# Reading a nanobody interface, side chain by side chain

The target is a DUF2158 domain-containing protein from Methylobacteriaceae.

Target sequence: MKSPGYTVEEVAAGQFVVRVGSEVAGYISEDGEHPGIWVNEDPNGRLMGRSATREQGAEFLAAWFGAKDET

Starting nanobody, numbered sequentially along the chain: EVQLLESGGGEVQPGGSLRLSCAASGFTISDYSMSWYRQAPGKQREWVSEINSPGYTFYAESVKGRFTISRDNAKNTLYLQMSSLRAEDTAVYYCAKMDSYTRGDYKYHWGQGTLVTVKP

Predicted complex (target, then binder):
Amino acid sequence: MKSPGYTVEEVAAGQFVVRVGSEVAGYISEDGEHPGIWVNEDPNGRLMGRSATREQGAEFLAAWFGAKDET
Amino acid sequence: EVQLLESGGGEVQPGGSLRLSCAASGFTISDYSMSWYRQAPGKQREWVSEINSPGYTFYAESVKGRFTISRDNAKNTLYLQMSSLRAEDTAVYYCAKMDSYTRGDYKYHWGQGTLVTVKP
Repeated sequence: MKSPGYTVEEVAAGQFVVRVGSEVAGYISEDGEHPGIWVNEDPNGRLMGRSATREQGAEFLAAWFGAKDET
Repeated sequence: EVQLLESGGGEVQPGGSLRLSCAASGFTISDYSMSWYRQAPGKQREWVSEINSPGYTFYAESVKGRFTISRDNAKNTLYLQMSSLRAEDTAVYYCAKMDSYTRGDYKYHWGQGTLVTVKP
């Protein structure tokens, strides 16, 4: 799975949107129960796992979003 | 009924390896985010690793490169391969199923735990 280009923008305190082009690939927020762990959500708010860094989460979300579009 | 049964814990020397298993019943593990946590005596429960429904894996920085999470969907079993073990890895390790997720509110089923002791 390759990660396409993406952007990350903070849309509220501690909440980030990941976009591929103009489309939302998902959302990232810090886990309230485990500070320093990041929660990755798809565009519909579904949990897609947690990651040790925000950057790892963004790369995953962009790559997952791009792979789903190729079908 | 959801059940999670961990096994594979034991005593090991620093630098050693263990493989933990979590046999799941009552649900299909590939439909959910599955995680390993650990709790050392006197400390808070710590997230260790996670595999999401599509199969993508994530690790805490303290275990990255040493631990590998995996699953066998045919056996409905989650694994944690641990290597290069250190004294600070001593803990009870728990398998966890994410039952539901609402932003900021997680519900889990937990296994009973399996003890890993790394003797200095």

All structures here are models, so every effect on binding is computed rather than measured.

## CDR2 and the target strand around R50

What does E50->N do to the starting design, our first template? The binder's E50, in CDR2, lies against target G49 and R50, forming a salt bridge with the arginine and a hydrogen bond to its backbone.

Prediction: The variant ranks lower, so the template stays. The model cannot place it reliably on the target. Asparagine is shorter than glutamate and uncharged, which makes the loss of the salt bridge a likely cause.

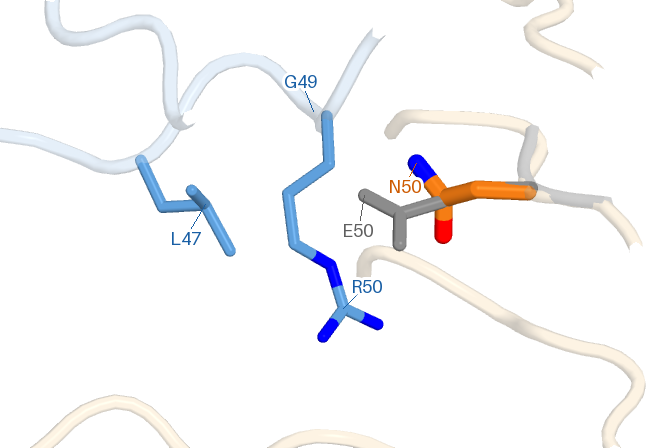
E50->N laid onto the template's pose, with the old side chain in gray, the new one in orange and target L47, G49 and R50 in blue. Each close-up shows one of several predicted models, with close polar atoms joined by dashes; the text counts only contacts that most of the models share.

How does F58->S fare? The binder's F58, also in CDR2, rests its ring on target strand residues G49, R50 and S51 and on F60 from a helix.

Prediction: This variant is expected to bind more weakly. No dependable binding geometry emerges, but serine is probably too small and polar to cover the surface between strand and helix.

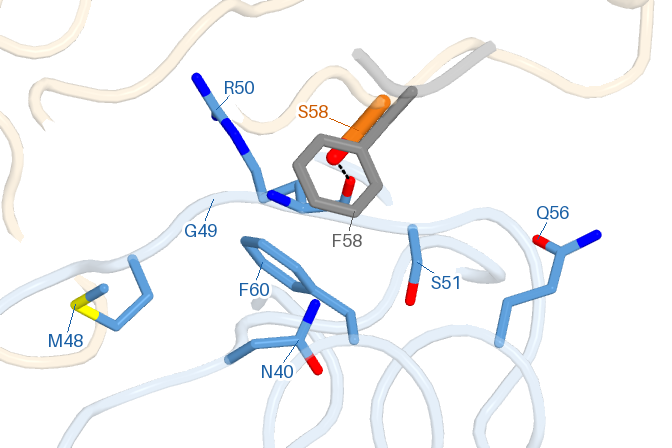
F58->S beside target G49, R50, S51 and F60.

What happens when E50->N is paired with F58->Q? These replace both the binder's charged partner for target R50 and the ring that reaches target F60.

Prediction: The pair ranks lower than the template, and its position on the target is uncertain. Glutamine offers more reach than serine but no aromatic face. Its own effect is unclear, since E50->N is already unfavorable alone.

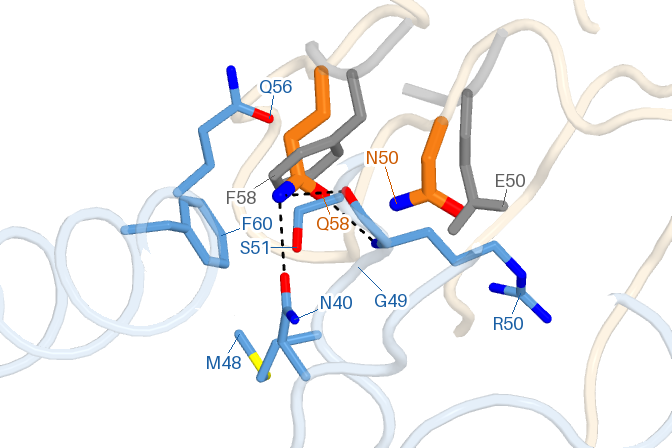
F58->Q and E50->N, with target residues including G49, R50 and F60.

And F58->E together with M98->Q? Binder F58 covers target G49 to S51 and F60, while M98 in CDR3 leans on L47 in a target loop.

Prediction: Together they are predicted to diminish binding. The modeled complex is too uncertain to show new contacts. Both replacements put polar groups where nonpolar ones met the target, and either could be responsible.

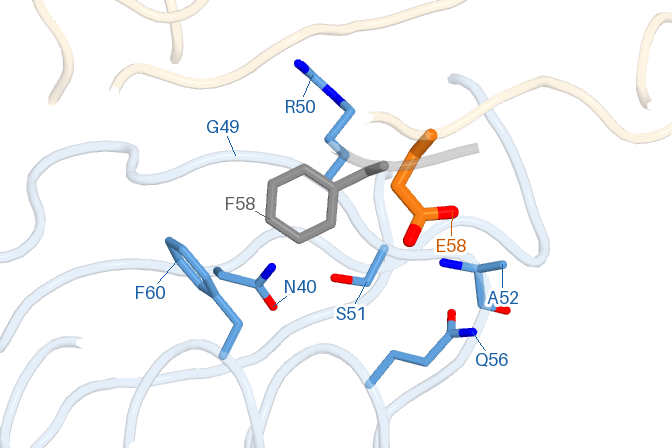
F58->E near target R50, S51, Q56 and F60.

What about F58->P, which puts a different kind of ring in place of the one lying across the target strand and F60?

Prediction: Proline ranks lower, leaving the starting design as the template. There is no trustworthy pose to inspect. Proline's small ring closes onto its own backbone, so it probably cannot reach as far as phenylalanine and may distort the binder locally.

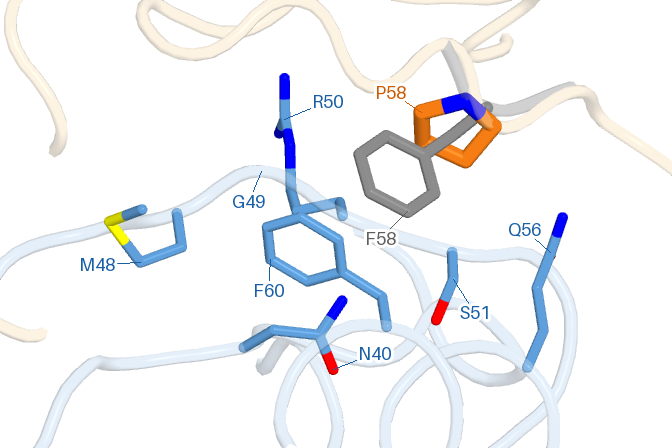
F58->P overlaid on the template's pose, near target G49, R50, S51 and F60.

## Target L47 and the neighboring helix

How does S33->L in CDR1 compare? The binder's serine only grazes target L47 and G49.

Prediction: The variant is predicted to bind much more tightly and becomes the template. L33 settles against target L47, probably burying nonpolar surface that serine could not cover. The surroundings adjust too: binder F58 gains contact with target M48, while binder S35 loses its hydrogen bond to target R50, and binder W47 and P54 ease away from target S51 and M48, respectively.

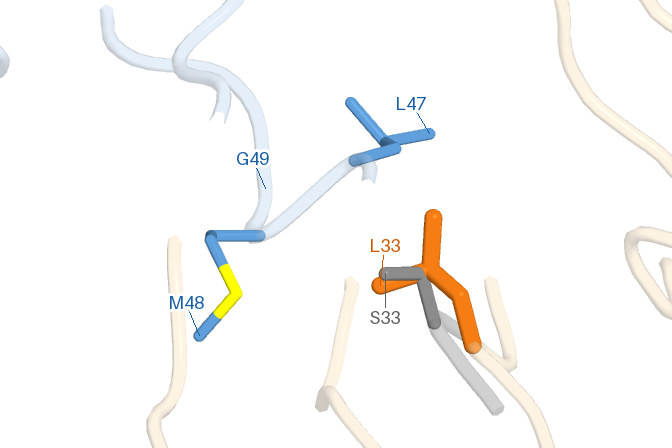
S33->L next to target L47, M48 and G49.

With L33 in place, what does F58->Y do? The binder's phenylalanine now touches target M48, G49, R50 and F60, and tyrosine adds a hydroxyl to that ring.

Prediction: It ranks far lower, and the model finds no convincing way to dock it. The hydroxyl may crowd the site or be buried without a partner. Taken with the earlier replacements, this suggests a site that suits both the size of phenylalanine and its lack of polarity.

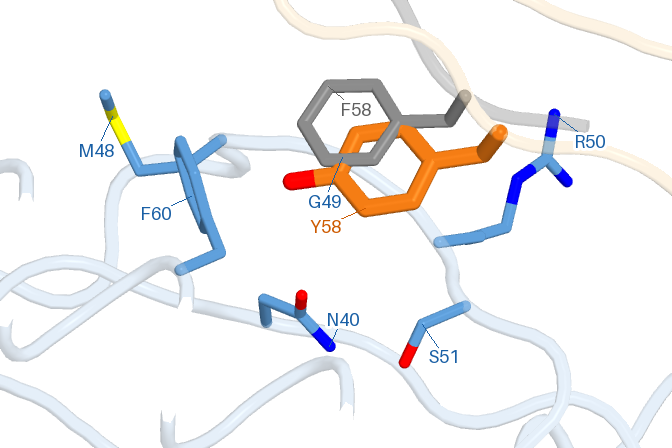
F58->Y among target N40, M48, G49, R50 and F60.

What if Y56->I accompanies F58->Y? Binder Y56 lies against F60 and W64 on the target helix, next to where binder F58 spans strand and helix.

Prediction: Binding is predicted to be much weaker, with the placement unresolved. Isoleucine gives up an aromatic face, but F58->Y alone causes a large drop, so little can be concluded about position 56.

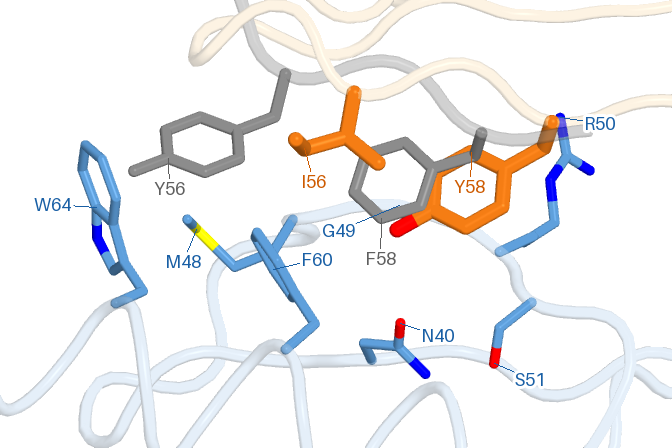
Y56->I and F58->Y, with target residues including M48, F60 and W64.

How does the template respond to M98->L? The binder's methionine rests on target L47, as L33 does.

Prediction: The replacement is predicted to boost binding and is carried forward alongside L33. L98 keeps the contact with target L47, and binder Y106 now reaches that residue too. Binder Y37 loses its contact with target H34, and binder E50 fits less closely against target R50 while retaining its polar bonds. Leucine is branched and less flexible than methionine, which may help organize the nonpolar cluster.

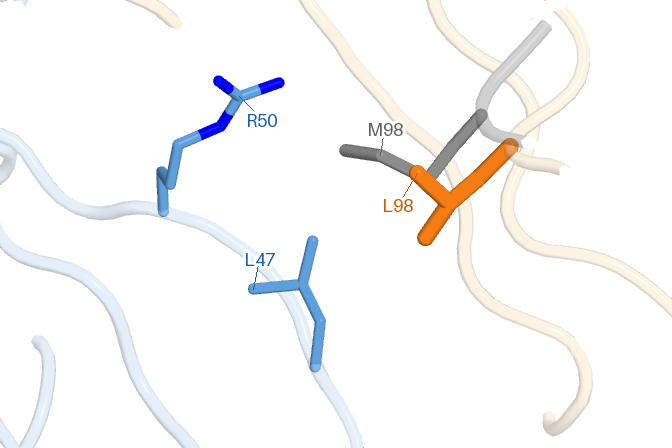
M98->L beside target L47 and R50.

## Along the target from R50 to E41

What is the effect of E50->Y? In this template, the binder's glutamate touches target G49 and holds target R50 through a salt bridge and a backbone hydrogen bond.

Prediction: The variant ranks far below the template and has no reliable bound arrangement. Bulky tyrosine and small asparagine both fare poorly here, which points to what they share: neither has a negative charge to offer the arginine.

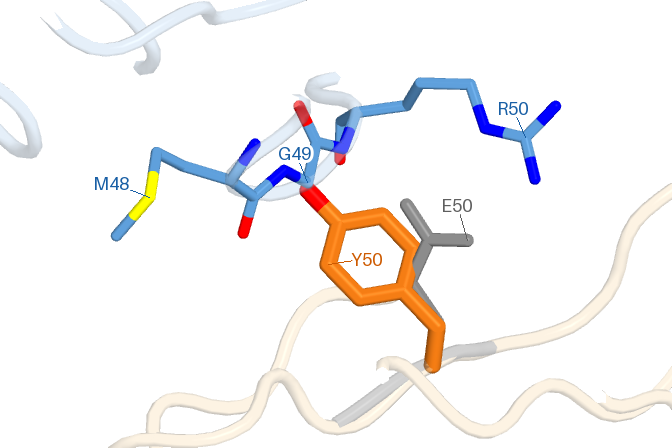
E50->Y superimposed on the template's pose, with target M48, G49 and R50.

What does S53->L bring? This CDR2 serine makes only glancing contact with R46 in a target loop.

Prediction: Leucine is predicted to diminish binding. It still only brushes target R46, so the contacts do not explain the drop. One possibility is that it leaves a greasy side chain exposed, whereas the same replacement at binder position 33 finds a nonpolar partner.

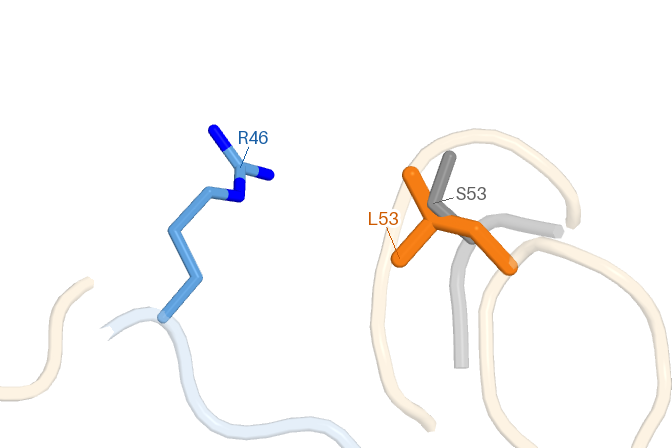
S53->L near target R46.

How about lengthening an amide with N52->Q? Binder N52 sits against target M48 and hydrogen-bonds to its backbone.

Prediction: The ranking is essentially unchanged, and the template keeps N52. Glutamine still touches target M48, but its hydrogen bonds go to target R46 and the backbone of L47. The new bonds seem to be worth about as much as the old arrangement.

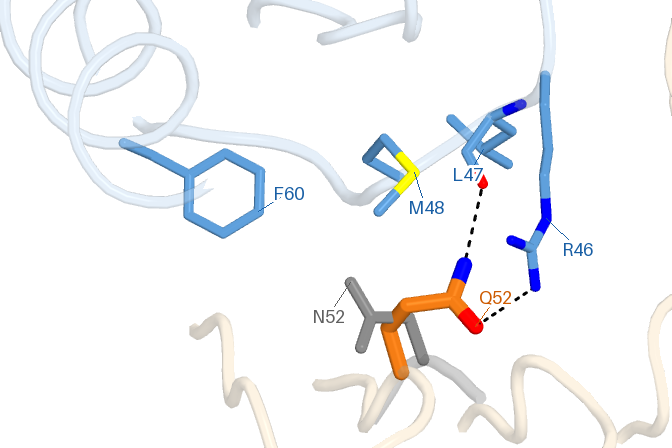
N52->Q with target R46, L47, M48 and F60.

What follows from Y101->V and R103->M in CDR3? Binder Y101 contacts target V39, E41 and L47 and hydrogen-bonds to E41. Binder R103 forms a salt bridge with that same glutamate and a hydrogen bond to target Q15.

Prediction: This variant is predicted to bind far more weakly. Its pose is too doubtful to interpret, but neither valine nor methionine can supply those polar bonds. Leaving target E41 without its partners is a plausible cause, though the two replacements cannot be judged separately.

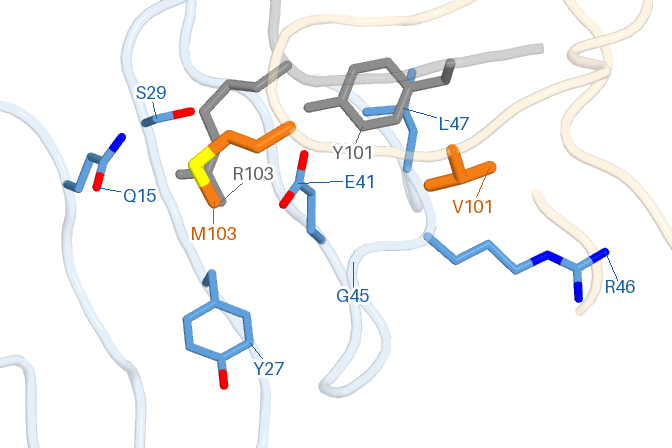
Y101->V and R103->M, with target residues including Q15, E41 and L47.

## The CDR2 aromatics and the base of CDR3

Where does S53->L combined with Y56->F land? Binder S53 skims target R46, and binder Y56 lies on target F60 and W64.

Prediction: The combination ranks lower. F56 keeps the helix contacts and L53 hardly meets target R46, while the binder's framework residue K64 loses a hydrogen bond to target Q56. Because S53->L ranks lower alone, the result does not show that the tyrosine hydroxyl matters.

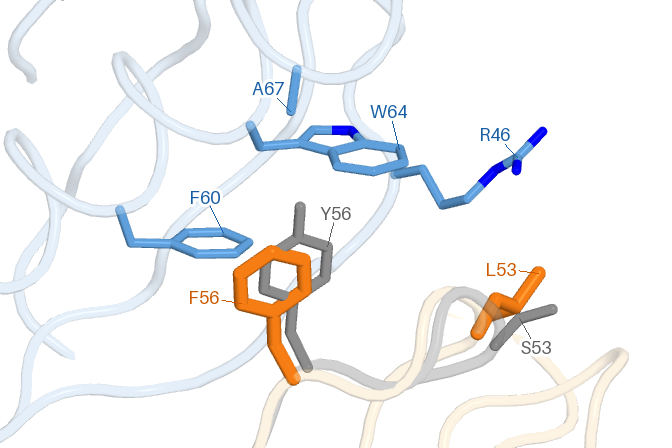
Y56->F and S53->L near target R46, F60, W64 and A67.

How does F58->S behave in a template carrying L33 and L98? Here the binder's ring contacts target M48, G49, R50 and F60.

Prediction: It is predicted to diminish binding sharply, and the model settles on no clear complex. The changes around target L47 apparently cannot make up for removing this ring.

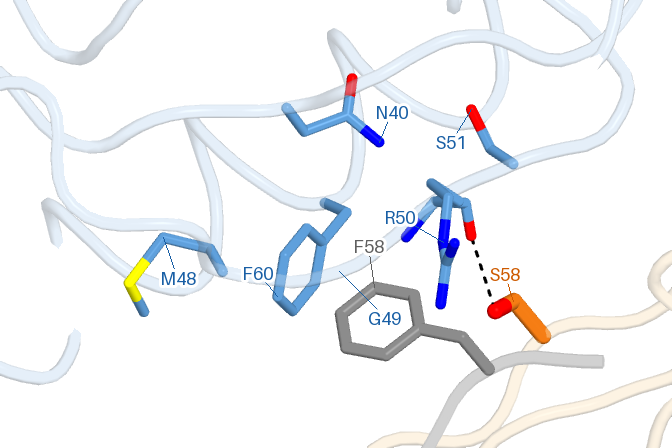
F58->S among target M48, G49, R50 and F60.

What do P54->Y and Y108->R do together? Binder P54 in CDR2 is only just in contact with target M48 and W64, while Y108 in CDR3 hydrogen-bonds to target R50.

Prediction: The variant ranks higher, and both replacements enter the template. Y54 lies against target M48 and W64. R108 trades the hydrogen bond for a salt bridge with target E33, though it also brings a positive charge close to target R50. The gain could come from fuller nonpolar contact, the new salt bridge or both, as neither replacement is tested alone.

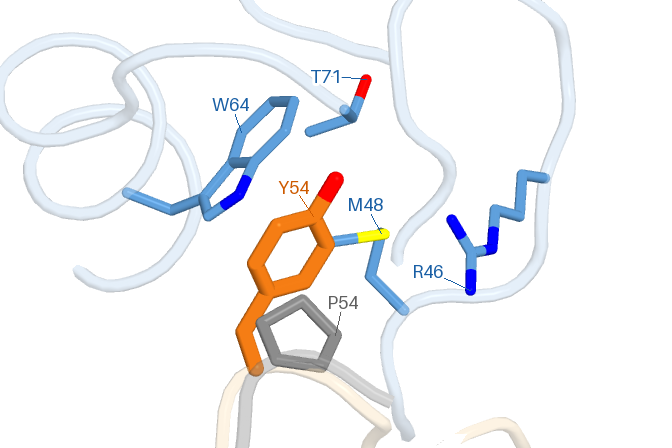
P54->Y beside target R46, M48, W64 and T71.

What about F58->Y with R108->D? Binder F58 spans target M48 to R50 and F60, and binder R108 pairs with target E33 while sitting near the like charge of R50.

Prediction: The pair ranks far lower and is not kept. No credible pose is available. Aspartate might suit target R50 while repelling E33, but F58->Y is very unfavorable alone in an earlier template, so the effect of the charge reversal remains unknown.

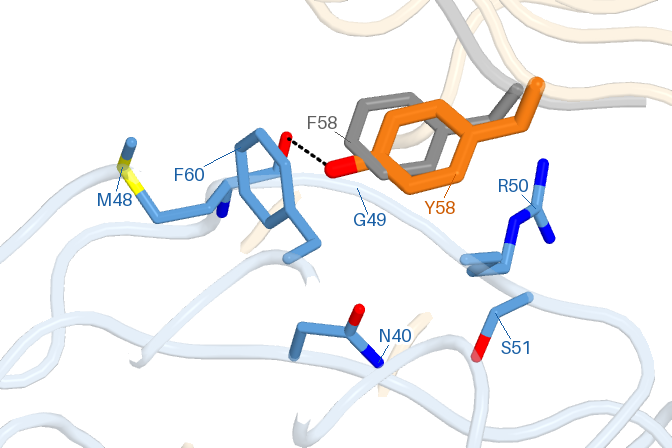
F58->Y with target M48, G49, R50, S51 and F60.

## The whole interface

The best design carries S33->L, P54->Y, M98->L and Y108->R. It ranks far higher than the starting nanobody, and its interface is modeled with confidence.

Its sequence: EVQLLESGGGEVQPGGSLRLSCAASGFTISDYLMSWYRQAPGKQREWVSEINSYGYTFYAESVKGRFTISRDNAKNTLYLQMSSLRAEDTAVYYCAKLDSYTRGDYKRHWGQGTLVTVKP

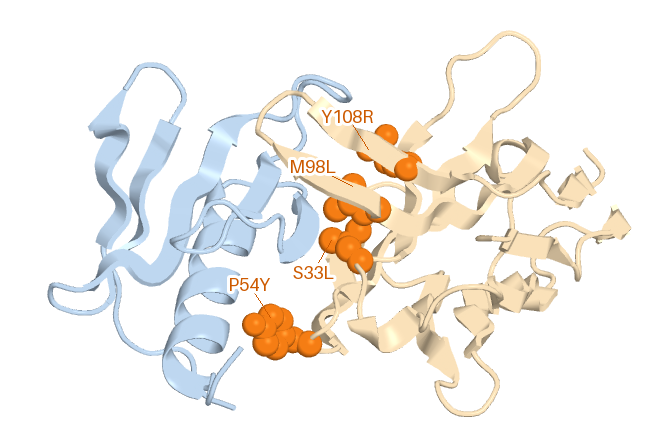
The final complex, with the target in pale blue, the binder in pale orange and side chains that differ from the start as orange spheres.

Against this target, the predictions favor nonpolar cover for target L47, with leucine at binder positions 33 and 98. They also favor phenylalanine at binder position 58, between the target's M48 to R50 strand and F60. Aromatic rings at binder positions 54 and 56 extend that cover to target W64, although the evidence for Y54 is shared with R108 and its salt bridge to target E33.

Around these patches, the preferred designs give the target's charges a partner. Binder E50 supplies a negative charge for target R50, and binder Y101 and R103 offer a hydrogen bond and a positive charge to target E41. Binder position 52 accepts either asparagine or glutamine.

The predictions argue against a neutral residue at binder position 50, leucine at 53, and removing the polar groups at 101 and 103 together. They also favor leaving F58 alone: every variant that replaces it ranks lower, even when the only change is an added hydroxyl.